Biochemist: The target is an acyl carrier protein from Lentzea: MSEVFVEVADLVGQVTDLPAEEIAADARFDSLANWTSYDALRLLTGIEQKFAVRLDLQEYFAIKDVGGLVAAVASAQEKSG

The starting binder is a nanobody: QVQLQESGGGLVQPGGSLRLSCAASGDYSRIEYMGWYRQAPGHQRELVAVKDPGGNTFYTESVKGRFTISRDNARKMVYLQMNSLKPEDTAVYYCNAIRVFTVAGRLISADYWGQGTQVTVSS

A model of the two together, with the target as the first chain:
Amino acid sequence: MSEVFVEVADLVGQVTDLPAEEIAADARFDSLANWTSYDALRLLTGIEQKFAVRLDLQEYFAIKDVGGLVAAVASAQEKSG
Amino acid sequence: QVQLQESGGGLVQPGGSLRLSCAASGDYSRIEYMGWYRQAPGHQRELVAVKDPGGNTFYTESVKGRFTISRDNARKMVYLQMNSLKPEDTAVYYCNAIRVFTVAGRLISADYWGQGTQVTVSS
Repeated sequence: MSEVFVEVADLVGQVTDLPAEEIAADARFDSLANWTSYDALRLLTGIEQKFAVRLDLQEYFAIKDVGGLVAAVASAQEKSG
Repeated sequence: QVQLQESGGGLVQPGGSLRLSCAASGDYSRIEYMGWYRQAPGHQRELVAVKDPGGNTFYTESVKGRFTISRDNARKMVYLQMNSLKPEDTAVYYCNAIRVFTVAGRLISADYWGQGTQVTVSS
């Protein structure tokens, strides 16, 4: 498990009220109960604050699963470094 | 505290245009995201467009190319230009502003909503 994955899973768990250890890399956002575009925005701002990155909104809302989000965060960190 | 007031809604024929306005008052400087949601009868409120502090925008797929969100920080206004309107765009449109921050590892969110403005597109 990457350090980025662990932190992303923690934030996803906070937004969804799920235990972070239950968040798998292949977990799809659209399979989460009551997942809304508002929850997606809450997660995004948490990600951007935690990792000090800015994600493109169009690309962010196109991300389908937790692993895709981890990859986007890692990519954004490399570009800001 | 932020207070939001929408205006500019109305009745329009298919293919027509409307420009919605949202006037913000209060502590505008701490808003991270501003945007527009809409809610049709029997449906959940859905995101239409949002703009971040850096000028990034998102539009839901059904409005891409037809709607444009813009922001005038000096006047504390956000706008939604709606072109090529369709009957399925009929809804109450809400202006929204979001603050989200992390305290001791926890997400804290505060959001603000206007009262809504009705947009009706009918032949």

Where do they meet?

Structural biologist: Mostly on the target's helices, where L41, L44, L57 and F61 offer hydrophobic surface alongside Q14, Y38, R42, T45, E48 and Q49. All three nanobody CDR loops and some framework residues make contact. Numbering runs sequentially along each chain, without an antibody scheme. Every structure and binding effect here is computed rather than measured.

Biochemist: Taking that nanobody as the parent sequence, what does V50G+D52R+F58R+L107F do?

Structural biologist: Binder V50 rests on target L41, D52 grazes target R54 and L57, F58 covers target L57, Q58 and F61, and the L107 backbone hydrogen-bonds to target Q14. The mutant is strongly disfavored by the calculation. No reliable pose emerges; lost hydrophobic packing is plausible, but no single change can be blamed.

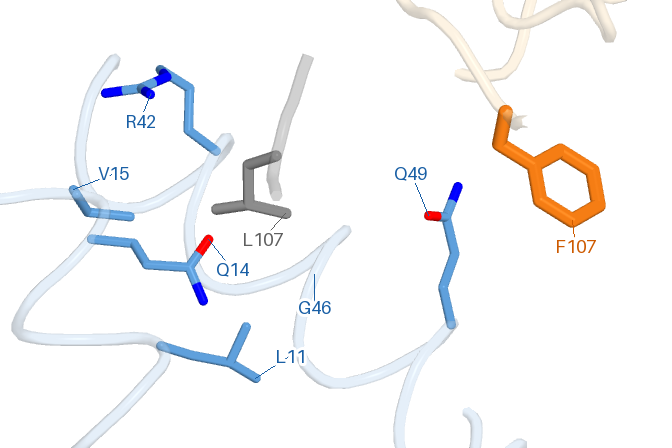
L107F near target L11, Q14 and R42, with the old side chain gray, the new one orange and target residues blue. Only one of the repeated predictions is pictured each time, with dashes for its possible hydrogen bonds; the discussion ignores those that don't recur across predictions.

Biochemist: What about N56S?

Structural biologist: N56, in CDR2, lies against target L57. The change is predicted to be neutral. Serine keeps that contact and hydrogen-bonds to the L57 backbone, while binder K64 loses its bond to target Q58, perhaps an even trade.

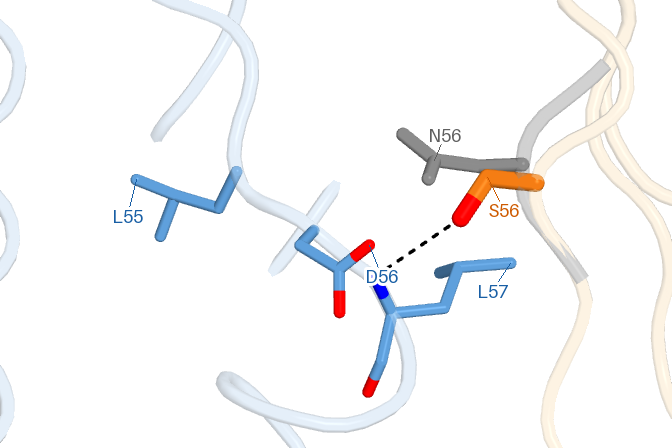
N56S beside target L55, D56 and L57.

Biochemist: And E32K+Y33S+I98R+F101R?

Structural biologist: In CDR1, E32 hydrogen-bonds to target Q49, while Y33 nestles among target L41, L44, T45 and L57 and bonds to E48. In CDR3, I98 meets target Y38 and L41, and F101 grazes target Q49. Predicted affinity decreases sharply. There is no dependable pose, though removing a ring and adding positive charges probably suits this hydrophobic patch poorly.

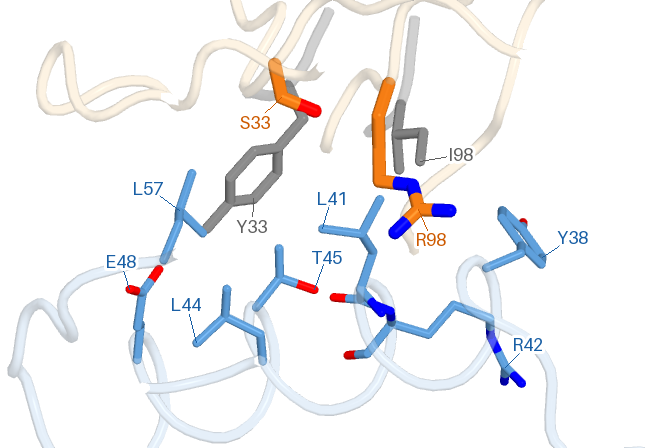
Y33S and I98R among target Y38, L41, L44 and T45.

Biochemist: How does V100I fare?

Structural biologist: V100, in CDR3, touches target T45, and its backbone hydrogen-bonds to target Q49. Predicted affinity is about unchanged. Isoleucine leans on both residues without that bond, so the extra carbon seems to bring no net gain.

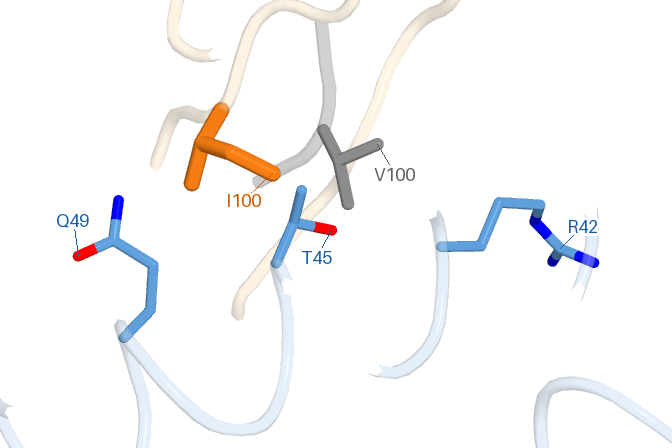
V100I beside target R42, T45 and Q49.

Biochemist: What happens with D52Y+G54E+F58V+Y59F?

Structural biologist: All lie in CDR2. F58 covers target L57, Q58 and F61, D52 and Y59 only brush the target, and G54 has no lasting contact. The set is predicted to be strongly deleterious. Losing the F58 ring may matter, but without a trustworthy pose the cause stays open.

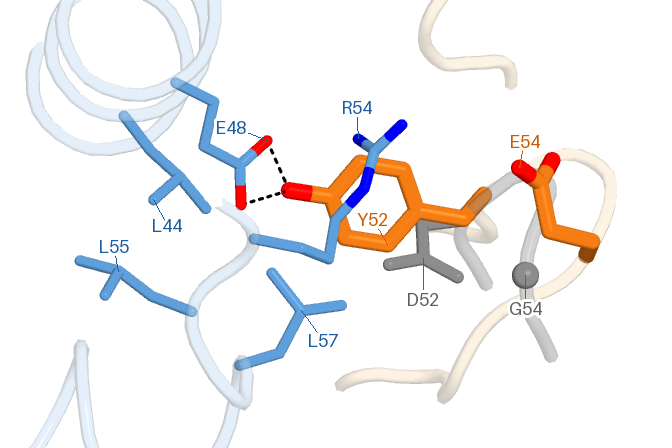
D52Y and G54E near target E48, R54 and L57.

Biochemist: And D111E?

Structural biologist: D111, in CDR3, rests against target Y38. This change is favored by the calculation and enters the parent sequence. Glutamate keeps the packing, hydrogen-bonds to Y38 and forms a salt bridge with target R42, probably because its extra methylene extends the carboxylate's reach. Elsewhere, binder N56 gains bonds to the backbone of target L55 and L57, while binder K64 releases target Q58.

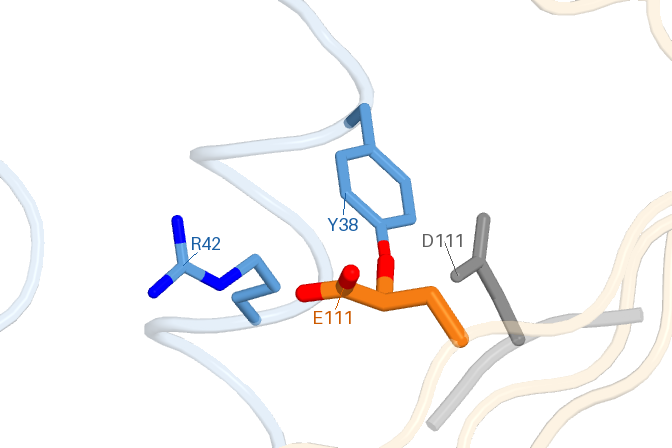
D111E with target Y38 and R42.

Biochemist: What does Y33D do?

Structural biologist: Y33 contacts target L41, L44, T45, E48 and L57. Predicted affinity decreases. Aspartate merely skims L41 and T45, and the new hydrogen bonds from binder N56 and E111 disappear, although binder S109 now meets target R42. A short, charged side chain seems a poor substitute for a ring among leucines.

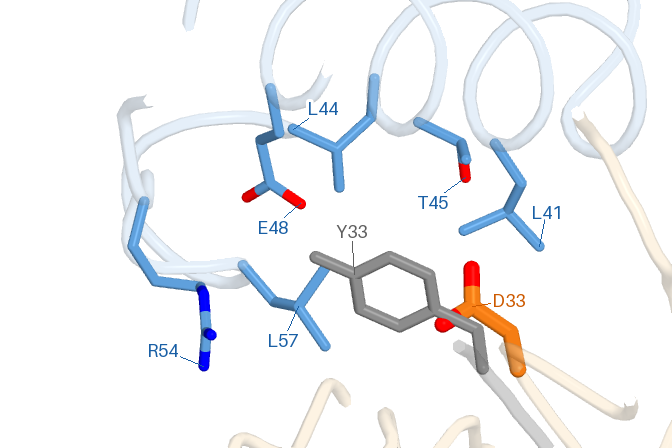
Y33D among target L41, L44, T45 and E48.

Biochemist: How about V50I?

Structural biologist: V50, in CDR2, sits on target L41. The mutant is predicted to be neutral. Isoleucine also reaches target L57, suggesting room for another carbon but little reward for it.

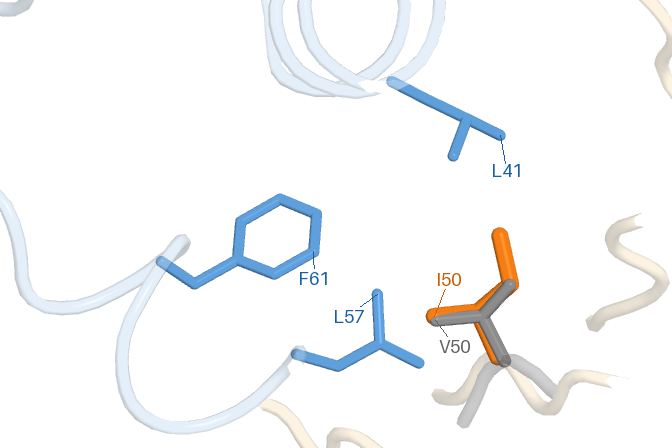
V50I near target L41, L57 and F61.

Biochemist: And Y33R+N56K+R106H+L107K?

Structural biologist: Y33 lies among the target's leucines, N56 bonds to the backbone of target L55 and L57, R106 grazes target Q14, and L107 contacts target L11 and Q14. The combination is disfavored by the calculation. Its placement is uncertain; burying charges at three packing positions would plausibly be costly.

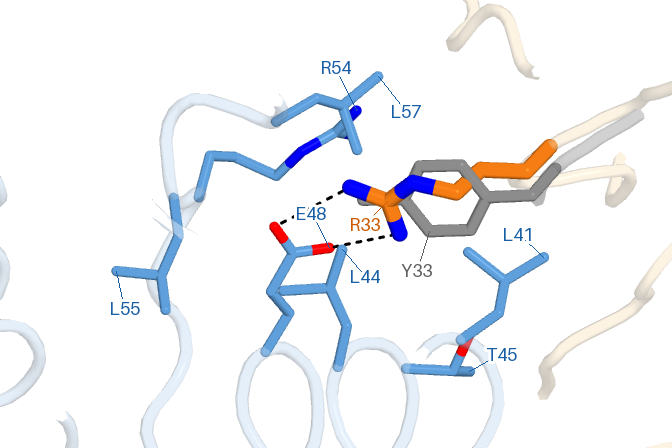
Y33R near target L41, L44, E48 and L57.

Biochemist: What does V100I do now that the parent sequence carries E111?

Structural biologist: Here V100 touches just target T45. This time the change is predicted to be deleterious. Isoleucine holds no persistent contact, and binder E111 loses its salt bridge to target R42. The added bulk may shift CDR3, with a cost that depends on the surrounding sequence.

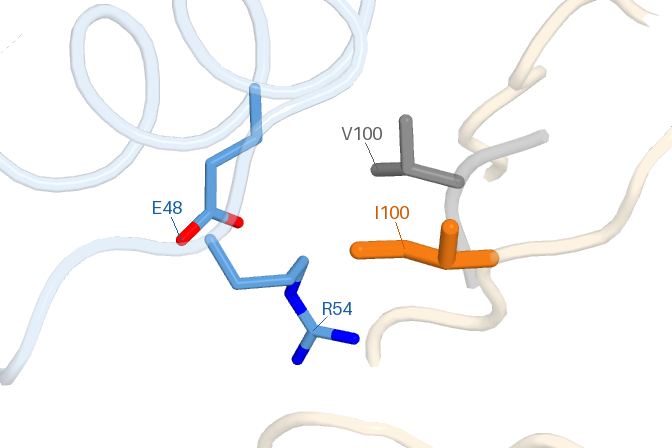
V100I shown with target E48 and R54.

Biochemist: What about S109T?

Structural biologist: S109, in CDR3, only brushes target R42. Predicted affinity stays about level. Threonine lies against R42 and hydrogen-bonds to it, but binder E111 loses its salt bridge, so the arginine may simply be exchanging partners.

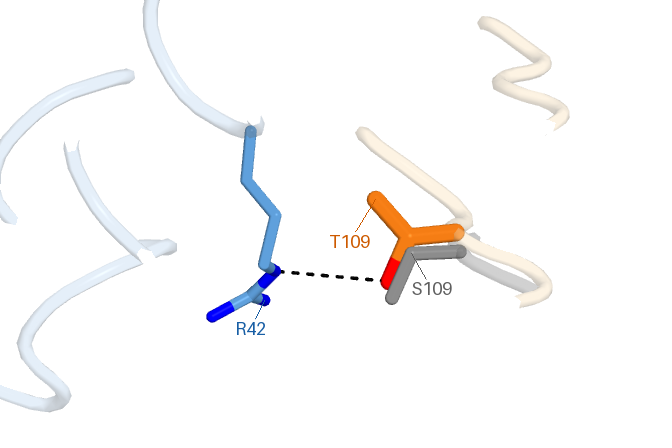
S109T beside target R42.

Biochemist: And D52L+Y59W+L107I+S109N?

Structural biologist: D52, Y59 and S109 lightly touch target R54, Q58 and R42, respectively, while L107 contacts target L11 and Q14. Predicted affinity decreases. The mutant has no well-defined pose, so contacts cannot explain the loss.

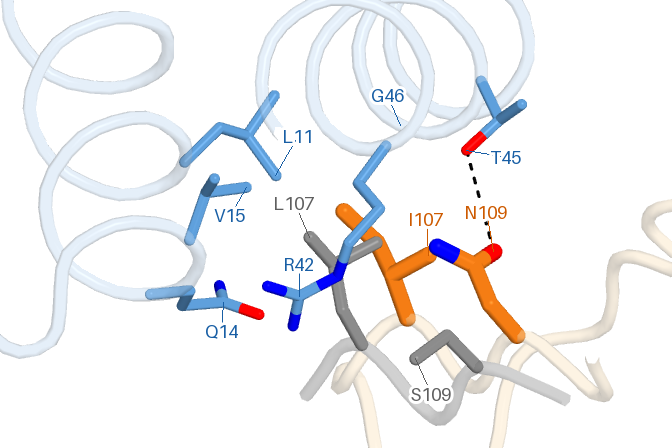
L107I and S109N near target L11, Q14 and R42.

Biochemist: How does E32D+V50Y+N56Y+R106Y fare?

Structural biologist: In this parent sequence, E32 forms a salt bridge with target R54. V50 meets target L41, N56 holds the backbone of target L55 and L57, and R106 skims target Q14. The set is predicted to be deleterious. Tyrosines might crowd the CDR2 contact, but no reliable pose supports that guess.

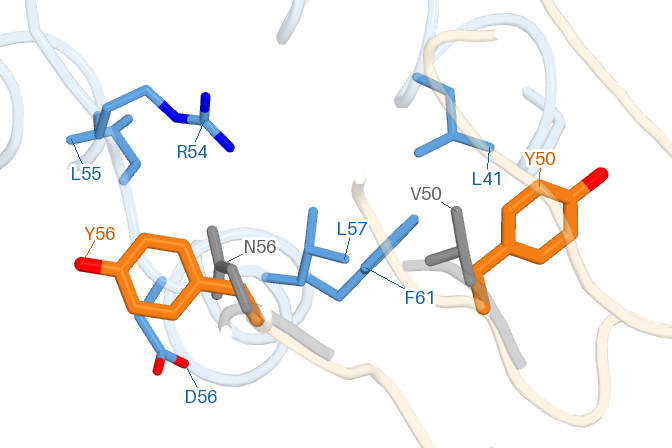
N56Y and V50Y near target L41, L55 and L57.

Biochemist: What about V100N?

Structural biologist: Valine rests on target T45. The change is predicted to be neutral. Asparagine keeps that contact and hydrogen-bonds to the side chain and backbone of T45, while binder L107 slips off target L11. Polarity seems tolerable here when it finds partners.

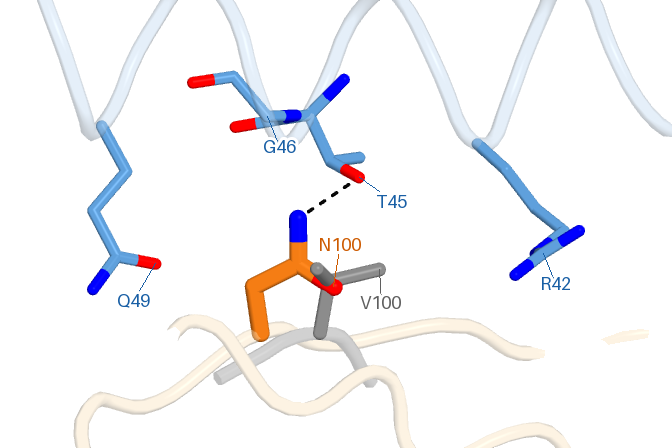
V100N beside target R42, T45 and Q49.

Biochemist: And F58S?

Structural biologist: The F58 ring spans target L57, Q58 and F61. Serine is disfavored by the calculation. It still touches L57 and F61 but misses Q58, and binder E111 loses its salt bridge. This patch probably needs broader coverage than serine provides.

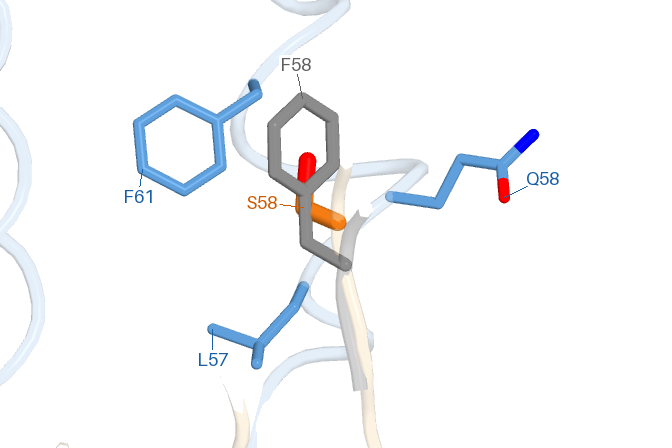
F58S against target L57, Q58 and F61.

Biochemist: What happens with D52I+N56S+F58W+T102L?

Structural biologist: D52 grazes target R54, N56 bonds to the backbone of target L55 and L57, F58 covers the same patch, and T102, in CDR3, hydrogen-bonds to target Q49. Predicted affinity increases greatly, and all four changes join E111 in the parent sequence.

I52 only brushes target L57, S56 keeps the L57 backbone bond, and W58 spans target L57, Q58 and F61. L102 retains a backbone bond to target Q49 and lies along Q49 and K50. Binder Y33 gives up target E48 and L57 for hydrogen bonds to T45 and the L41 backbone, and binder L47 leaves target F61. The larger ring and the leucine may bury more surface, but the credit cannot be divided; N56S alone is predicted to be neutral in the starting sequence.

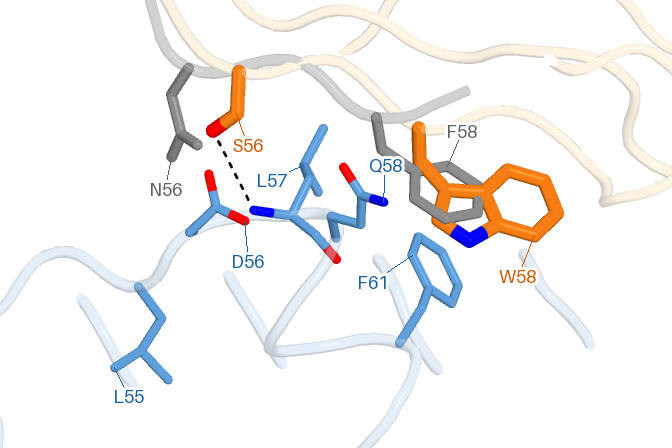
N56S and F58W beside target D56, L57, Q58 and F61.

Biochemist: And I52F+I98W+L102R+R106Q?

Structural biologist: I98 sits against target Y38 and L41, and L102 against target Q49 and K50; I52 and R106 make only glancing contacts. The mutant is strongly disfavored by the calculation and has no settled pose. Crowding by tryptophan or repulsion between arginine and target K50 could contribute.

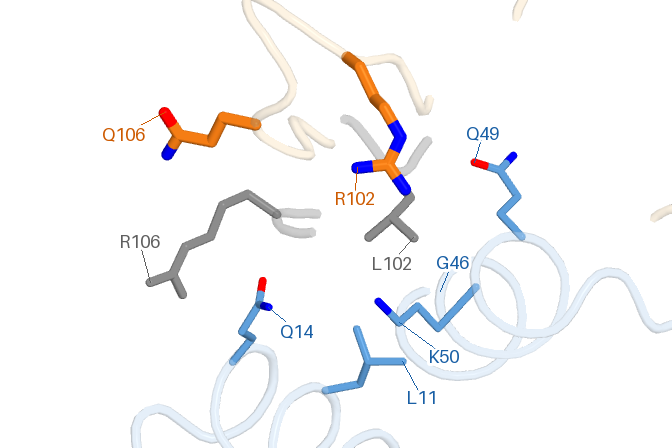
L102R and R106Q near target Q14, Q49 and K50.

Biochemist: What does L107I do alone?

Structural biologist: L107, in CDR3, touches target L11 and G46, with a backbone bond to target Q14. The change is predicted to be beneficial and joins the parent sequence. Isoleucine keeps those contacts and adds target R42, while binder S109 gains packing with target Y38 and a hydrogen bond to R42. Branching nearer the backbone may seat the loop more snugly. The same change appears in an earlier disfavored set, so a group's result need not apply to each member.

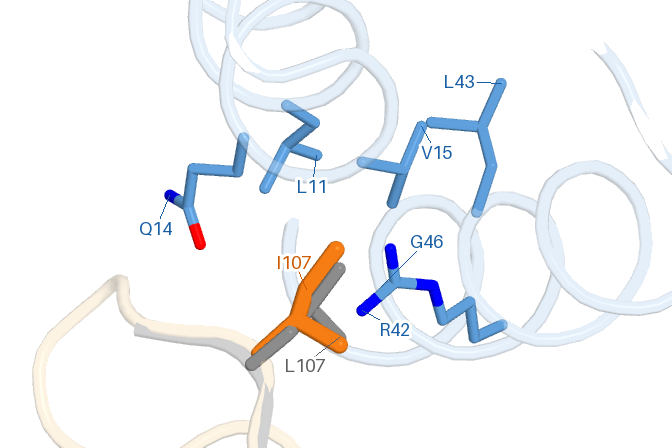
L107I among target L11, Q14, R42 and G46.

Biochemist: How about Y33L?

Structural biologist: Y33 now lies on target L41 and L44, hydrogen-bonding to T45 and the L41 backbone. Predicted affinity decreases steeply, and no dependable pose remains. Leucine lacks both the ring and the hydroxyl, suggesting that hydrophobicity alone is insufficient here.

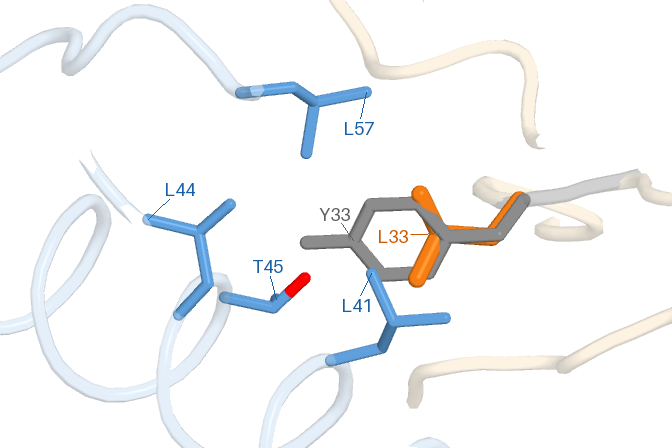
Y33L among target L41, L44, T45 and L57.

Biochemist: Which sequence comes out best overall?

Structural biologist: The one carrying D52I+N56S+F58W+T102L+L107I+D111E, strongly favored over the start by the calculation and with a confidently modelled interface: QVQLQESGGGLVQPGGSLRLSCAASGDYSRIEYMGWYRQAPGHQRELVAVKIPGGSTWYTESVKGRFTISRDNARKMVYLQMNSLKPEDTAVYYCNAIRVFLVAGRIISAEYWGQGTQVTVSS

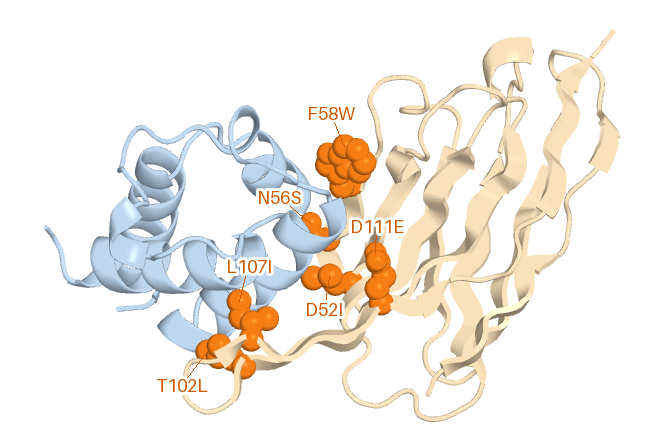
The whole final complex, with the target pale blue, the binder pale orange and side chains that differ from the start as orange spheres.

Biochemist: So what does this target want from a binder?

Structural biologist: The predictions favor two aromatic anchors: tyrosine at binder position 33, combining packing and hydrogen bonds around target L41, L44 and T45, and a large ring at position 58 over target L57, Q58 and F61. They also favor moderate aliphatic side chains, with V50 and I98 on target L41, V100 on target T45, L102 along target Q49 and K50, and I107 against target L11, R42 and G46. Among these, only I107 has a predicted gain of its own.

Polar binder residues complete the modelled interface: S56 bonds to target D56 and the L57 backbone, and S109 to target Y38 and R42. Glutamate is favored over aspartate at 111, although it ends up only resting on target Y38, so its salt bridge seems dispensable. Binder E32 finishes near the like charge of target E48, a possible weak spot.

The predictions argue against replacing Y33 or shrinking the ring at 58. More tentatively, since the evidence is mostly from combined changes, they discourage adding charge or much bulk at the aliphatic contacts.